The binder covers a largely acidic patch of helices and loops on a putative response regulator receiver domain protein from Algoriphagus. Several glutamates lie across this surface, which also presents an arginine and a hydrophobic pair of isoleucines. The binder is an antibody Fv.

Target sequence: MAVGSNLKVVSIDDDRIQHILVKKRMQMVDPTIETISFDEPQNALEWLAENKAHLILMDLNFPELSGWELLLEIQKITETPLVILTGNISPFELQKKEEYPQVIRLLEKPISASHIEEIISQIVT

Starting design: VH: QVQLVQSGAEVKKPGASVKVSCKASGYTFIFFRMHWVRQAPGQGLEWMGYISPRFDYPKYNEKFKGKATMTSDTSASTAYMELSSLRSDDTAVYYCARPDFGGTSFAYWGQGTTVTVSS VL: DIVMTQSPSTLSASVGDRVTITCKASQSIVNFLAWYQQKPGKAPKLLISDATTLQSGVPSRFSGSGSGTEFTLTISSLQPDDFATYFCQQNLNDPYTFGQGTKLEIK

Predicted starting complex, target first:
């Protein structure tokens, strides 16, 4: 009998410090959350093609492609709710987010425990 | 099983170029970056850069920009590194290396290609 | 660039000895450190990832410790197969720099 959420969260970011912070803060909110981290966007796409996640956290900047291009690839694979984490939020990004219903939030790095709580409440409801 | 098989040793004169190949097997080539690492005789290891085959995107250590060109042929599951305008201090063993799943550490290495530059 | 400094440069030891190799980073790399073993004429072999995670097939006499700027590779009871050169590598930021190596020799 499960007590916590038992959510599976995918984190896609080539900044390795962000993966540590995300994992720590997810565990602070709910120790049953499993966080799966990907440095390389192509690895994340392969995993998502064969596995289900409840939430995706995704950076906008990758050496290989923009995060908006990666988002289009993810949309072909899954409908999993997605949060964009970025170093800076511009008016352009706020407006562009509205083009993608899969994106439920656009937030600045690092994600806070309070934002995680809000997002999890939204997903499990 | 993952295997990285590199092309054979090369002896070149200064000013020439060389193209080293790294043929991958045992995994899906486009899912991983392929890194290149050099080791000069009696020296340590030096990261040179990578090619991302899925996106045809190379990234270089700044020290090797203009010296190295990294490419791939996805139909042949093969990565390439070309060294141009060879000098005697380009003499080294050149390795291709693939990170483990998640992209953090080099779990798989080619056998190395010795490039010798001598007049 | 993050500079990785290993000590000692050369280490002489006997079979059965406990051996310790140190790696220092010029700035914090958290736990983004790998250890490799290299024998003459061979490619490096990954021993430890993320400072402490032992790779599959690597004997349990190898262990890694440390975080931030100072890291240690320990061989608890040295075996004949362990005489090699050992490299640390930071993989937090490119360029992914290596230490200069520690040559472990039979005494």
């Amino acid at each position: 009998m499960a007590v916590g959420s038992n959510l599976k969260v995918v984190s896609i970011d080539d900044d390795r410090i962000q993966h540590i912070l995300v994992k720590k803060r997810m565990q602070m909110v709910d120790p049953t959350i499993e966080t799966i981290s990907f440095d390389e966007p192509q690895n994340a796409l392969e995993w998502l093609a064969e596995n289900k996640a409840h939430l995706i956290l995704m950076d906008l900047n990758f050496p290989e492609l923009s995060g908006w291009e990666l988002l289009l690839e993810i949309q072909k694979i899954t409908e999993t709710p997605l949060v964009i984490l970025t170093g800076n939020i511009s008016p352009f990004e706020l407006q562009k987010k509205e083009e993608y219903p899969q994106v439920i939030r656009l937030l600045e790095k690092p994600i806070s425990a309070s934002h995680i709580e809000e997002i999890i409440s939204q997903i499990v409801t | 099983q993952v295997q990285l098989v590199q092309s054979g040793a090369e002896v070149k004169k200064p000013g020439a170029s060389v193209k080293v190949s790294c043929k991958a097997s045992g995994y899906t080539f486009i899912f991983f970056r392929m890194h290149w690492v050099r080791q000069a005789p009696g020296q340590g290891l030096e990261w040179m850069g990578y090619i991302s085959p899925r996106f045809d995107y190379p990234k270089y250590n700044e020290k090797f920009k203009g010296k190295a060109t990294m490419t791939s042929d996805t139909s042949a599951s093969t990565a390439y590194m070309e060294l141009s305008s060879l000098r005697s201090d380009d003499t080294a063993v050149y390795y291709c290396a693939r990170p483990d799943f998640g992209g953090t550490s080099f779990a798989y290495w080619g056998q190395g290609t010795t490039v010798t530059v001598s007049s | 660039d993050i500079v990785m400094t290993q000590s000692p440069s050369t280490l002489s030891a006997s079979v059965g000895d406990r051996v310790t190799i140190t790696c220092k980073a010029s700035q914090s790399i958290v736990n983004f450190l790998a250890w490799y073993q290299q024998k003459p004429g061979k490619a490096p072999k990954l021993l430890i990832s993320d400072a402490t995670t032992l790779q599959s097939g690597v004997p349990s006499r190898f262990s890694g410790s440390g975080s931030g700027t100072e890291f240690t590779l320990t061989i608890s009871s040295l075996q004949p197969d362990d005489f090699a050169t050992y490299f640390c590598q930071q993989n937090l930021n490119d360029p992914y720099t290596f230490g200069q190596g520690t040559k472990l020799e039979i005494k």

All structures are computed, and every statement about binding rests on a prediction for the interface rather than on a measurement. Binder residues carry the prefix H: (heavy chain) or L: (light chain), and unprefixed residues belong to the target. Numbering is sequential along each chain and follows no antibody scheme. Each variant is built on and compared with the reference, the best design up to that point.

The replacement L:Asn31Tyr is predicted to strengthen the interaction with the target. In CDR-L1, the asparagine only grazes Ile20, whereas the tyrosine packs against it. The aromatic ring probably covers this hydrophobic side chain better than a short amide can. The variant becomes the reference.

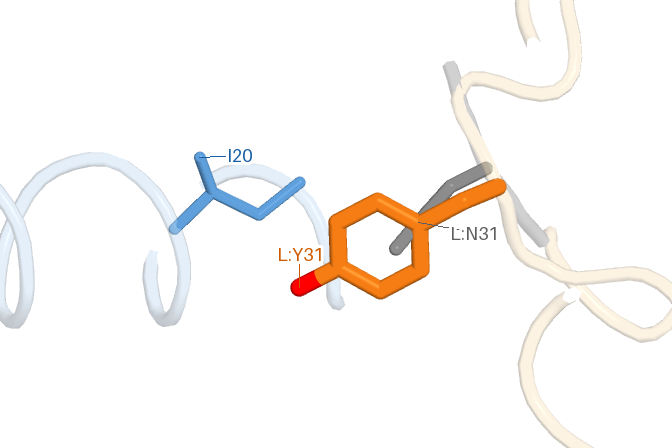
L:Asn31Tyr beside Ile20, with the old side chain in gray, the new one in orange and the target in blue. The close-ups each come from a single predicted structure, whose polar contacts are dashed; the description keeps to bonds found in a majority of the models.

Against the target, H:Gly102Gln + L:Phe32Trp makes for a far worse predicted binder. In the reference, the H:Gly102 backbone hydrogen-bonds to Asn43, and L:Phe32 rests on Arg16 and Ile20. The variant cannot be placed reliably on the target. Both replacements add bulk at existing contacts, so crowding at either is plausible.

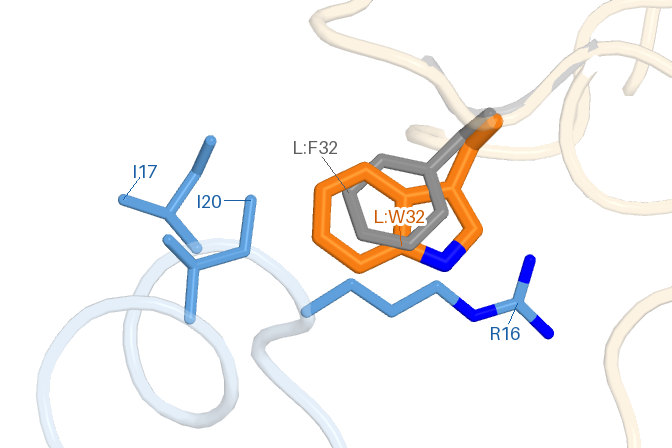
L:Phe32Trp with Arg16, Ile17 and Ile20.

Carrying H:Phe32Tyr + H:Tyr50Ala, the modelled complex appears much less stable than the reference. H:Phe32 lightly touches Glu40, Gln42 and Asn43, and H:Tyr50 brushes Pro63 and Glu64. Such marginal contacts do not explain the loss, and the variant yields no dependable structure of the complex.

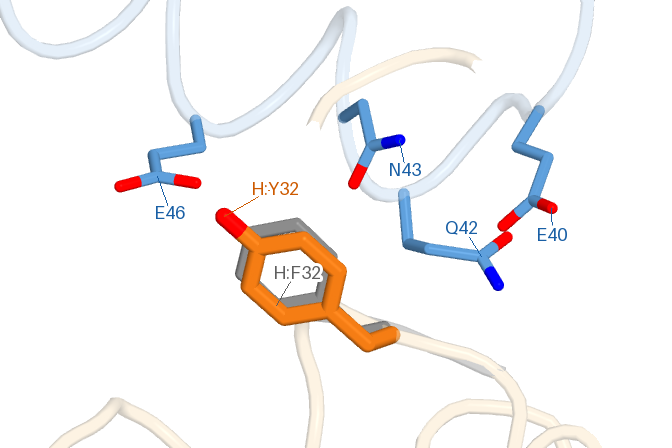
H:Phe32Tyr with Glu40, Gln42, Asn43 and Glu46.

The H:Phe31Leu + H:Phe101Tyr variant is predicted to bind less tightly than the reference. H:Phe31 packs against Glu46 and makes a backbone hydrogen bond to Asn43, while H:Phe101 lies against Phe38 and Trp47. The new binding geometry is uncertain, and either the lost ring or the added hydroxyl could be responsible.

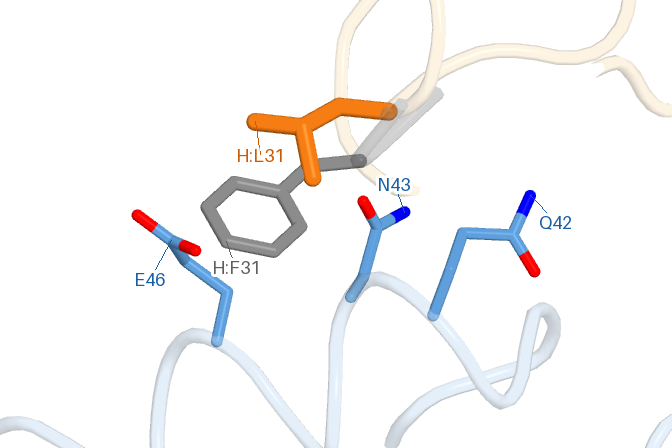
H:Phe31Leu with Gln42, Asn43 and Glu46.

For H:Thr104Glu + L:Val30Leu, computed binding deteriorates sharply relative to the reference. H:Thr104 hydrogen-bonds to Arg16, and L:Val30 sits against Ile17 and Ile20. Glutamate could in principle pair with the arginine, and leucine remains hydrophobic, yet no convincing arrangement emerges. One or both longer side chains may fit poorly despite suitable chemistry.

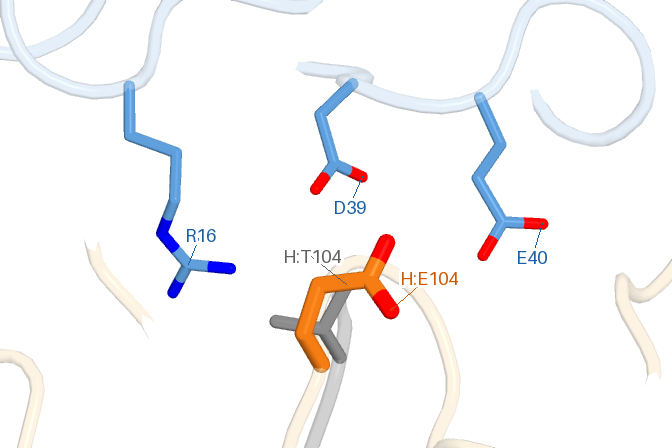
H:Thr104Glu with Arg16, Asp39 and Glu40.

The prediction for H:Tyr50Arg + H:Gly103Tyr reads as a probable large loss in affinity. H:Tyr50 borders Pro63 and Glu64, and H:Gly103 in CDR-H3 just reaches Arg16, Asp39 and Glu40. The variant's contacts are unresolved. There may be no room for a ring in place of the glycine, although both variants that remove H:Tyr50 fare badly, so that residue may also matter.

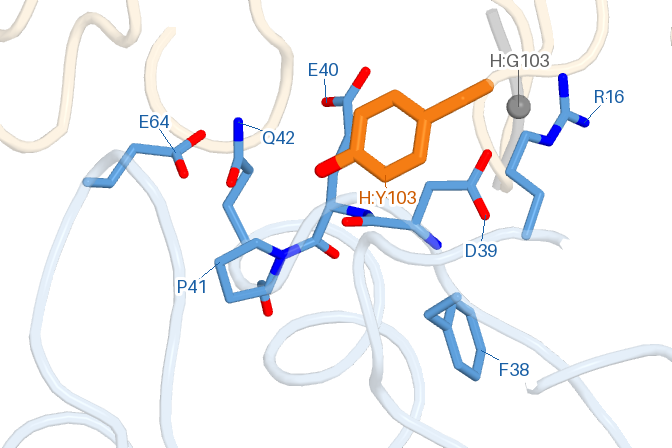
H:Gly103Tyr overlaid on the reference pose, with target residues including Arg16, Asp39 and Glu40.

On its own, H:Arg33Trp is expected to weaken the interaction greatly. This CDR-H1 arginine forms a salt bridge with Glu64 and engages Glu40 through packing and a backbone hydrogen bond. With tryptophan, the binder finds no well-defined position, which suggests that a flexible, positive side chain is important between these carboxylates.

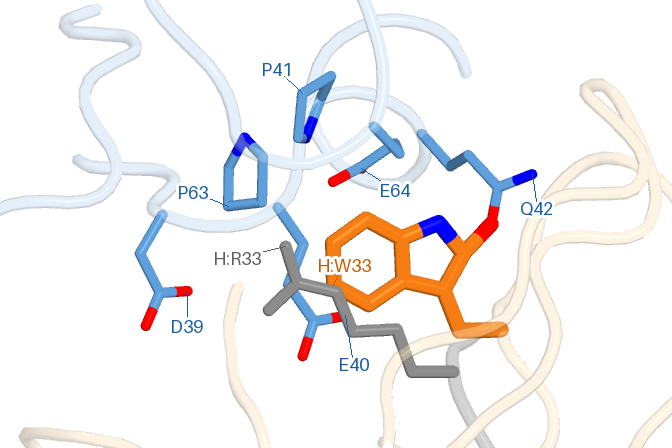
H:Arg33Trp with Glu40, Glu64 and neighbouring target residues.

H:Arg33Asn + H:Tyr57Trp makes for a much poorer binder in the model. Asparagine cannot reproduce the salt bridge to Glu64, and tryptophan enlarges a CDR-H2 ring that lies on Pro63 and Glu64. No trustworthy pose results. Losing the arginine may be sufficient, so the effect of H:Tyr57Trp remains unknown.

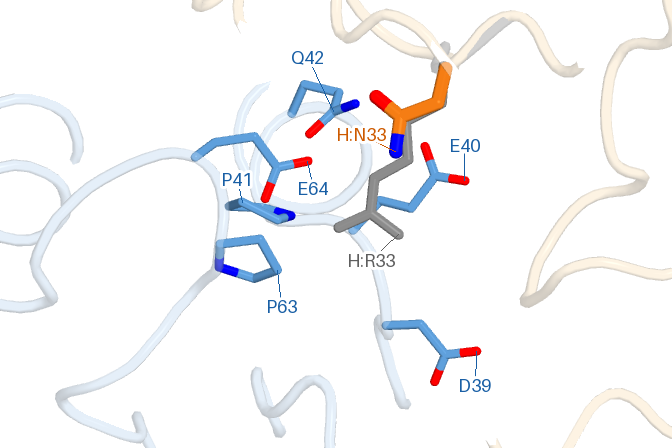
H:Arg33Asn overlaid on the reference pose, with target residues including Glu40, Pro63 and Glu64.

With H:Phe32His + H:Asp100Leu, the computed complex appears more stable than the reference. The histidine keeps the light contacts with Glu40, Gln42 and Asn43 and also skims Glu46, while H:Arg54 gains packing against Leu45. Neither H:Asp100 nor H:Leu100 touches the target consistently. Removing a negative charge near an acidic surface may help, as may a shift in loop conformation, but the contributions cannot be separated. Both replacements are carried forward.

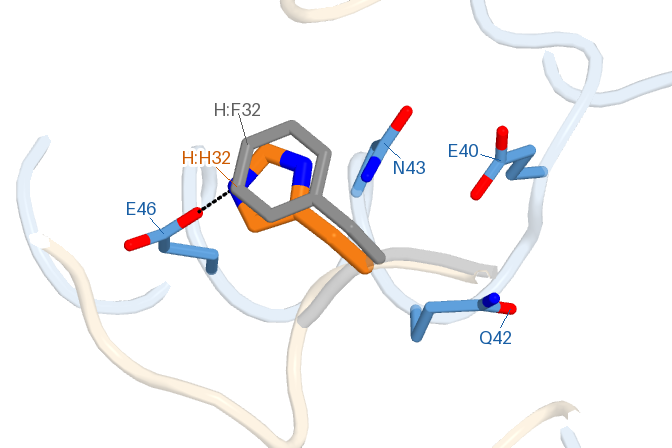
H:Phe32His with Glu40, Gln42, Asn43 and Glu46.

The H:Ser52Val + L:Tyr31Trp variant is modelled as binding far less tightly than the reference. Valine still packs against Glu64 but lacks the hydroxyl for the serine's hydrogen bond to Gln42. Tryptophan, like tyrosine, covers Ile20. Elsewhere, H:Phe55 loses its packing on Gln42, and H:Arg33 trades its backbone hydrogen bond to Glu40 for a salt bridge. These changes point to a disturbed network around Gln42, although a cost from the tryptophan is not excluded.

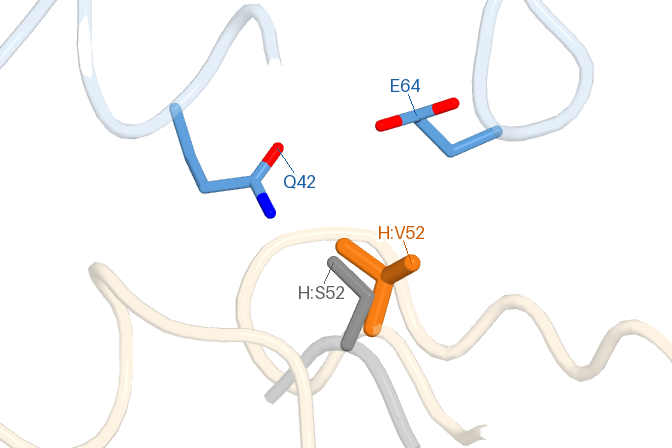
H:Ser52Val with Gln42 and Glu64.

For L:Leu92Asp, predicted binding deteriorates severely. The CDR-L3 leucine packs against Ile17, and the aspartate variant has no credible docked arrangement. The likely cause is the exchange of a hydrophobic contact for a carboxylate that is costly to bury.

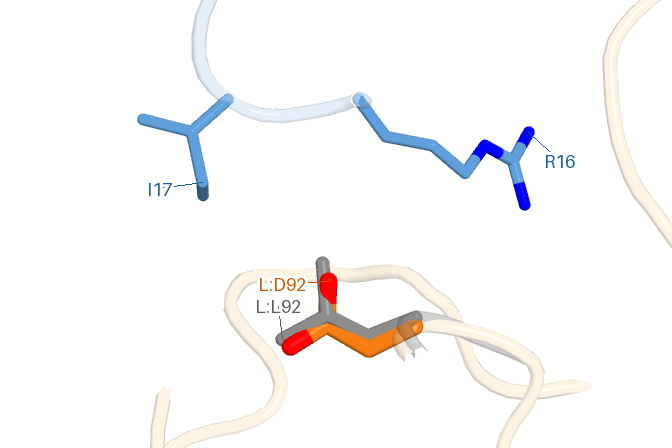
L:Leu92Asp overlaid on the reference pose, with Arg16 and Ile17.

H:Arg33Tyr + L:Phe32Lys probably brings a large loss in affinity, according to the model. The pair removes both the charge that pairs with Glu64 and the ring that covers Arg16 and Ile20, leaving the pose undetermined. Lysine may be repelled by Arg16, but the result also matches the other losses of H:Arg33.

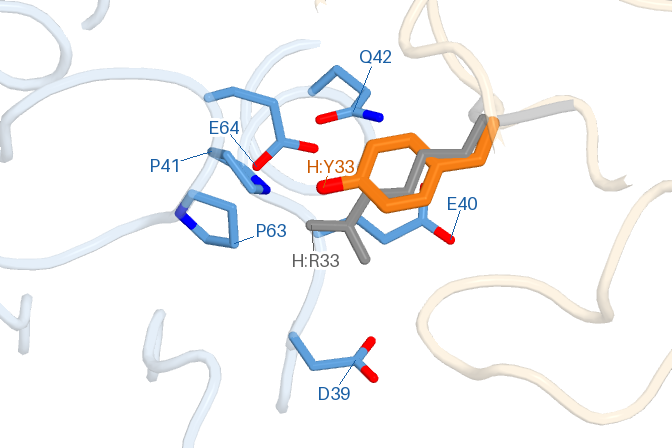
H:Arg33Tyr overlaid on the reference pose, with Glu40, Glu64 and nearby target residues.

The pair H:His32Asn + L:Asn91Asp leaves the predicted interaction about where it was. H:Asn32 stays peripheral and no longer reaches Glu46. L:Asp91 keeps the backbone hydrogen bond to Arg16 and turns the side-chain hydrogen bond into a salt bridge, while H:Gly102 gains a backbone hydrogen bond to the same arginine. The cost of desolvating the new charge may cancel these gains, or the replacements may offset each other. The reference is retained.

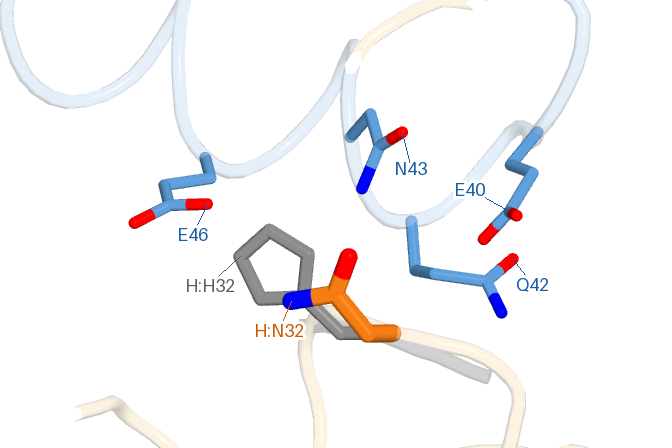
H:His32Asn with Glu40, Gln42, Asn43 and Glu46.

Against the target, L:Asp50Lys gives a worse predicted binder. The CDR-L2 aspartate is in marginal contact with Arg16, whereas the lysine makes no lasting contact, and L:Asn91 loses a hydrogen bond to Arg16. Reversing the charge probably unsettles the arginine among its light-chain partners.

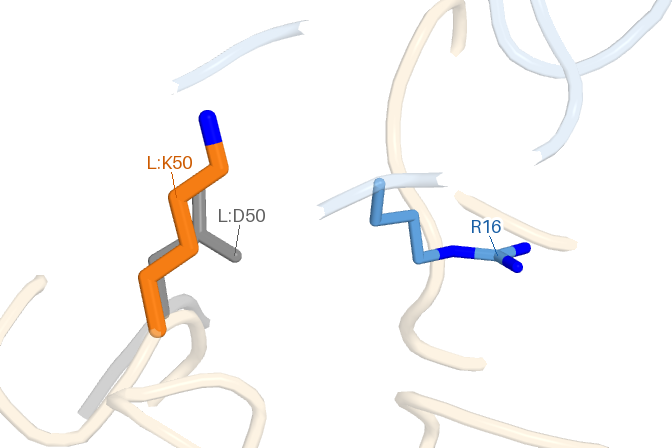
L:Asp50Lys with Arg16.

Carrying H:Pro99Ala + H:Phe101Leu, the modelled complex appears more stable than the reference. The alanine gives up the proline's faint contact with Glu40, and the leucine packs against Asn43 where the phenylalanine lay on Phe38. Backbone hydrogen bonds form from H:Gly102 to Arg16 and from H:Gly103 to Asp39, and L:Asp50 gains a salt bridge with Arg16. CDR-H3 seems to settle more favorably on the target, though neither replacement can be credited alone. Both are kept.

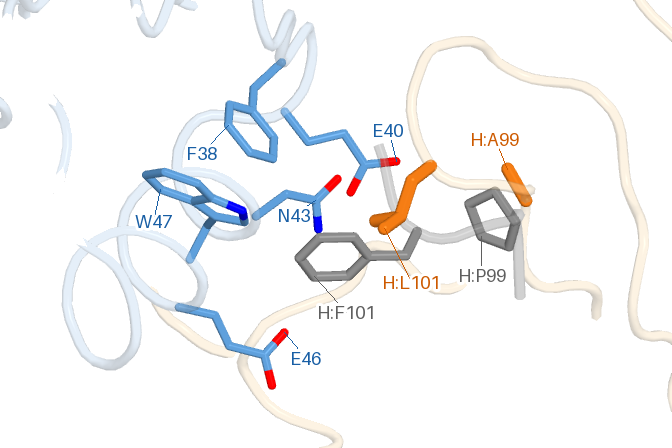
H:Pro99Ala + H:Phe101Leu with Phe38, Glu40, Asn43, Glu46 and Trp47.

The best design overall combines H:Phe32His + H:Pro99Ala + H:Asp100Leu + H:Phe101Leu + L:Asn31Tyr. Its predicted binding is far better than that of the starting design, and its interface is modelled with moderate confidence.

Final design: VH: QVQLVQSGAEVKKPGASVKVSCKASGYTFIFHRMHWVRQAPGQGLEWMGYISPRFDYPKYNEKFKGKATMTSDTSASTAYMELSSLRSDDTAVYYCARALLGGTSFAYWGQGTTVTVSS VL: DIVMTQSPSTLSASVGDRVTITCKASQSIVYFLAWYQQKPGKAPKLLISDATTLQSGVPSRFSGSGSGTEFTLTISSLQPDDFATYFCQQNLNDPYTFGQGTKLEIK

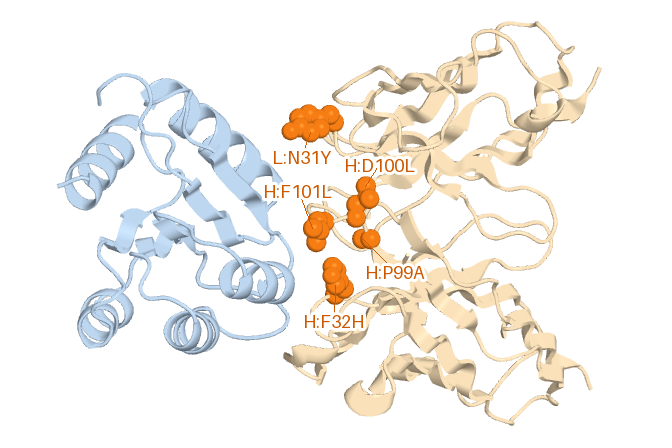
The whole final complex, with the target in pale blue, the binder in pale orange and side chains that differ from the start as orange spheres.

The predictions favor a binder that meets the acidic surface with positive charge, above all H:Arg33 between Glu40 and Glu64. H:Arg54 pairs with Glu73, although no variant tests it. Nearby, the preferred design has a small hydrogen-bonding side chain at H:Ser52 and rings at H:Phe31, H:Phe55 and H:Tyr57. Ile17 and Ile20 call for hydrophobic cover from L:Leu92, L:Tyr31 and L:Phe32, while Arg16 suits acidic or polar partners such as L:Asp50 and L:Asn91. In CDR-H3, paired replacements support H:Ala99, H:Leu100 and H:Leu101, followed by glycines whose backbones reach Arg16 and Asp39. The predictions disfavor removing H:Arg33, placing a carboxylate against Ile17 and bringing positive charge toward Arg16. Less certainly, because the evidence comes from pairs, they also disfavor enlarging the CDR-H3 glycines or replacing H:Tyr50 or H:Ser52.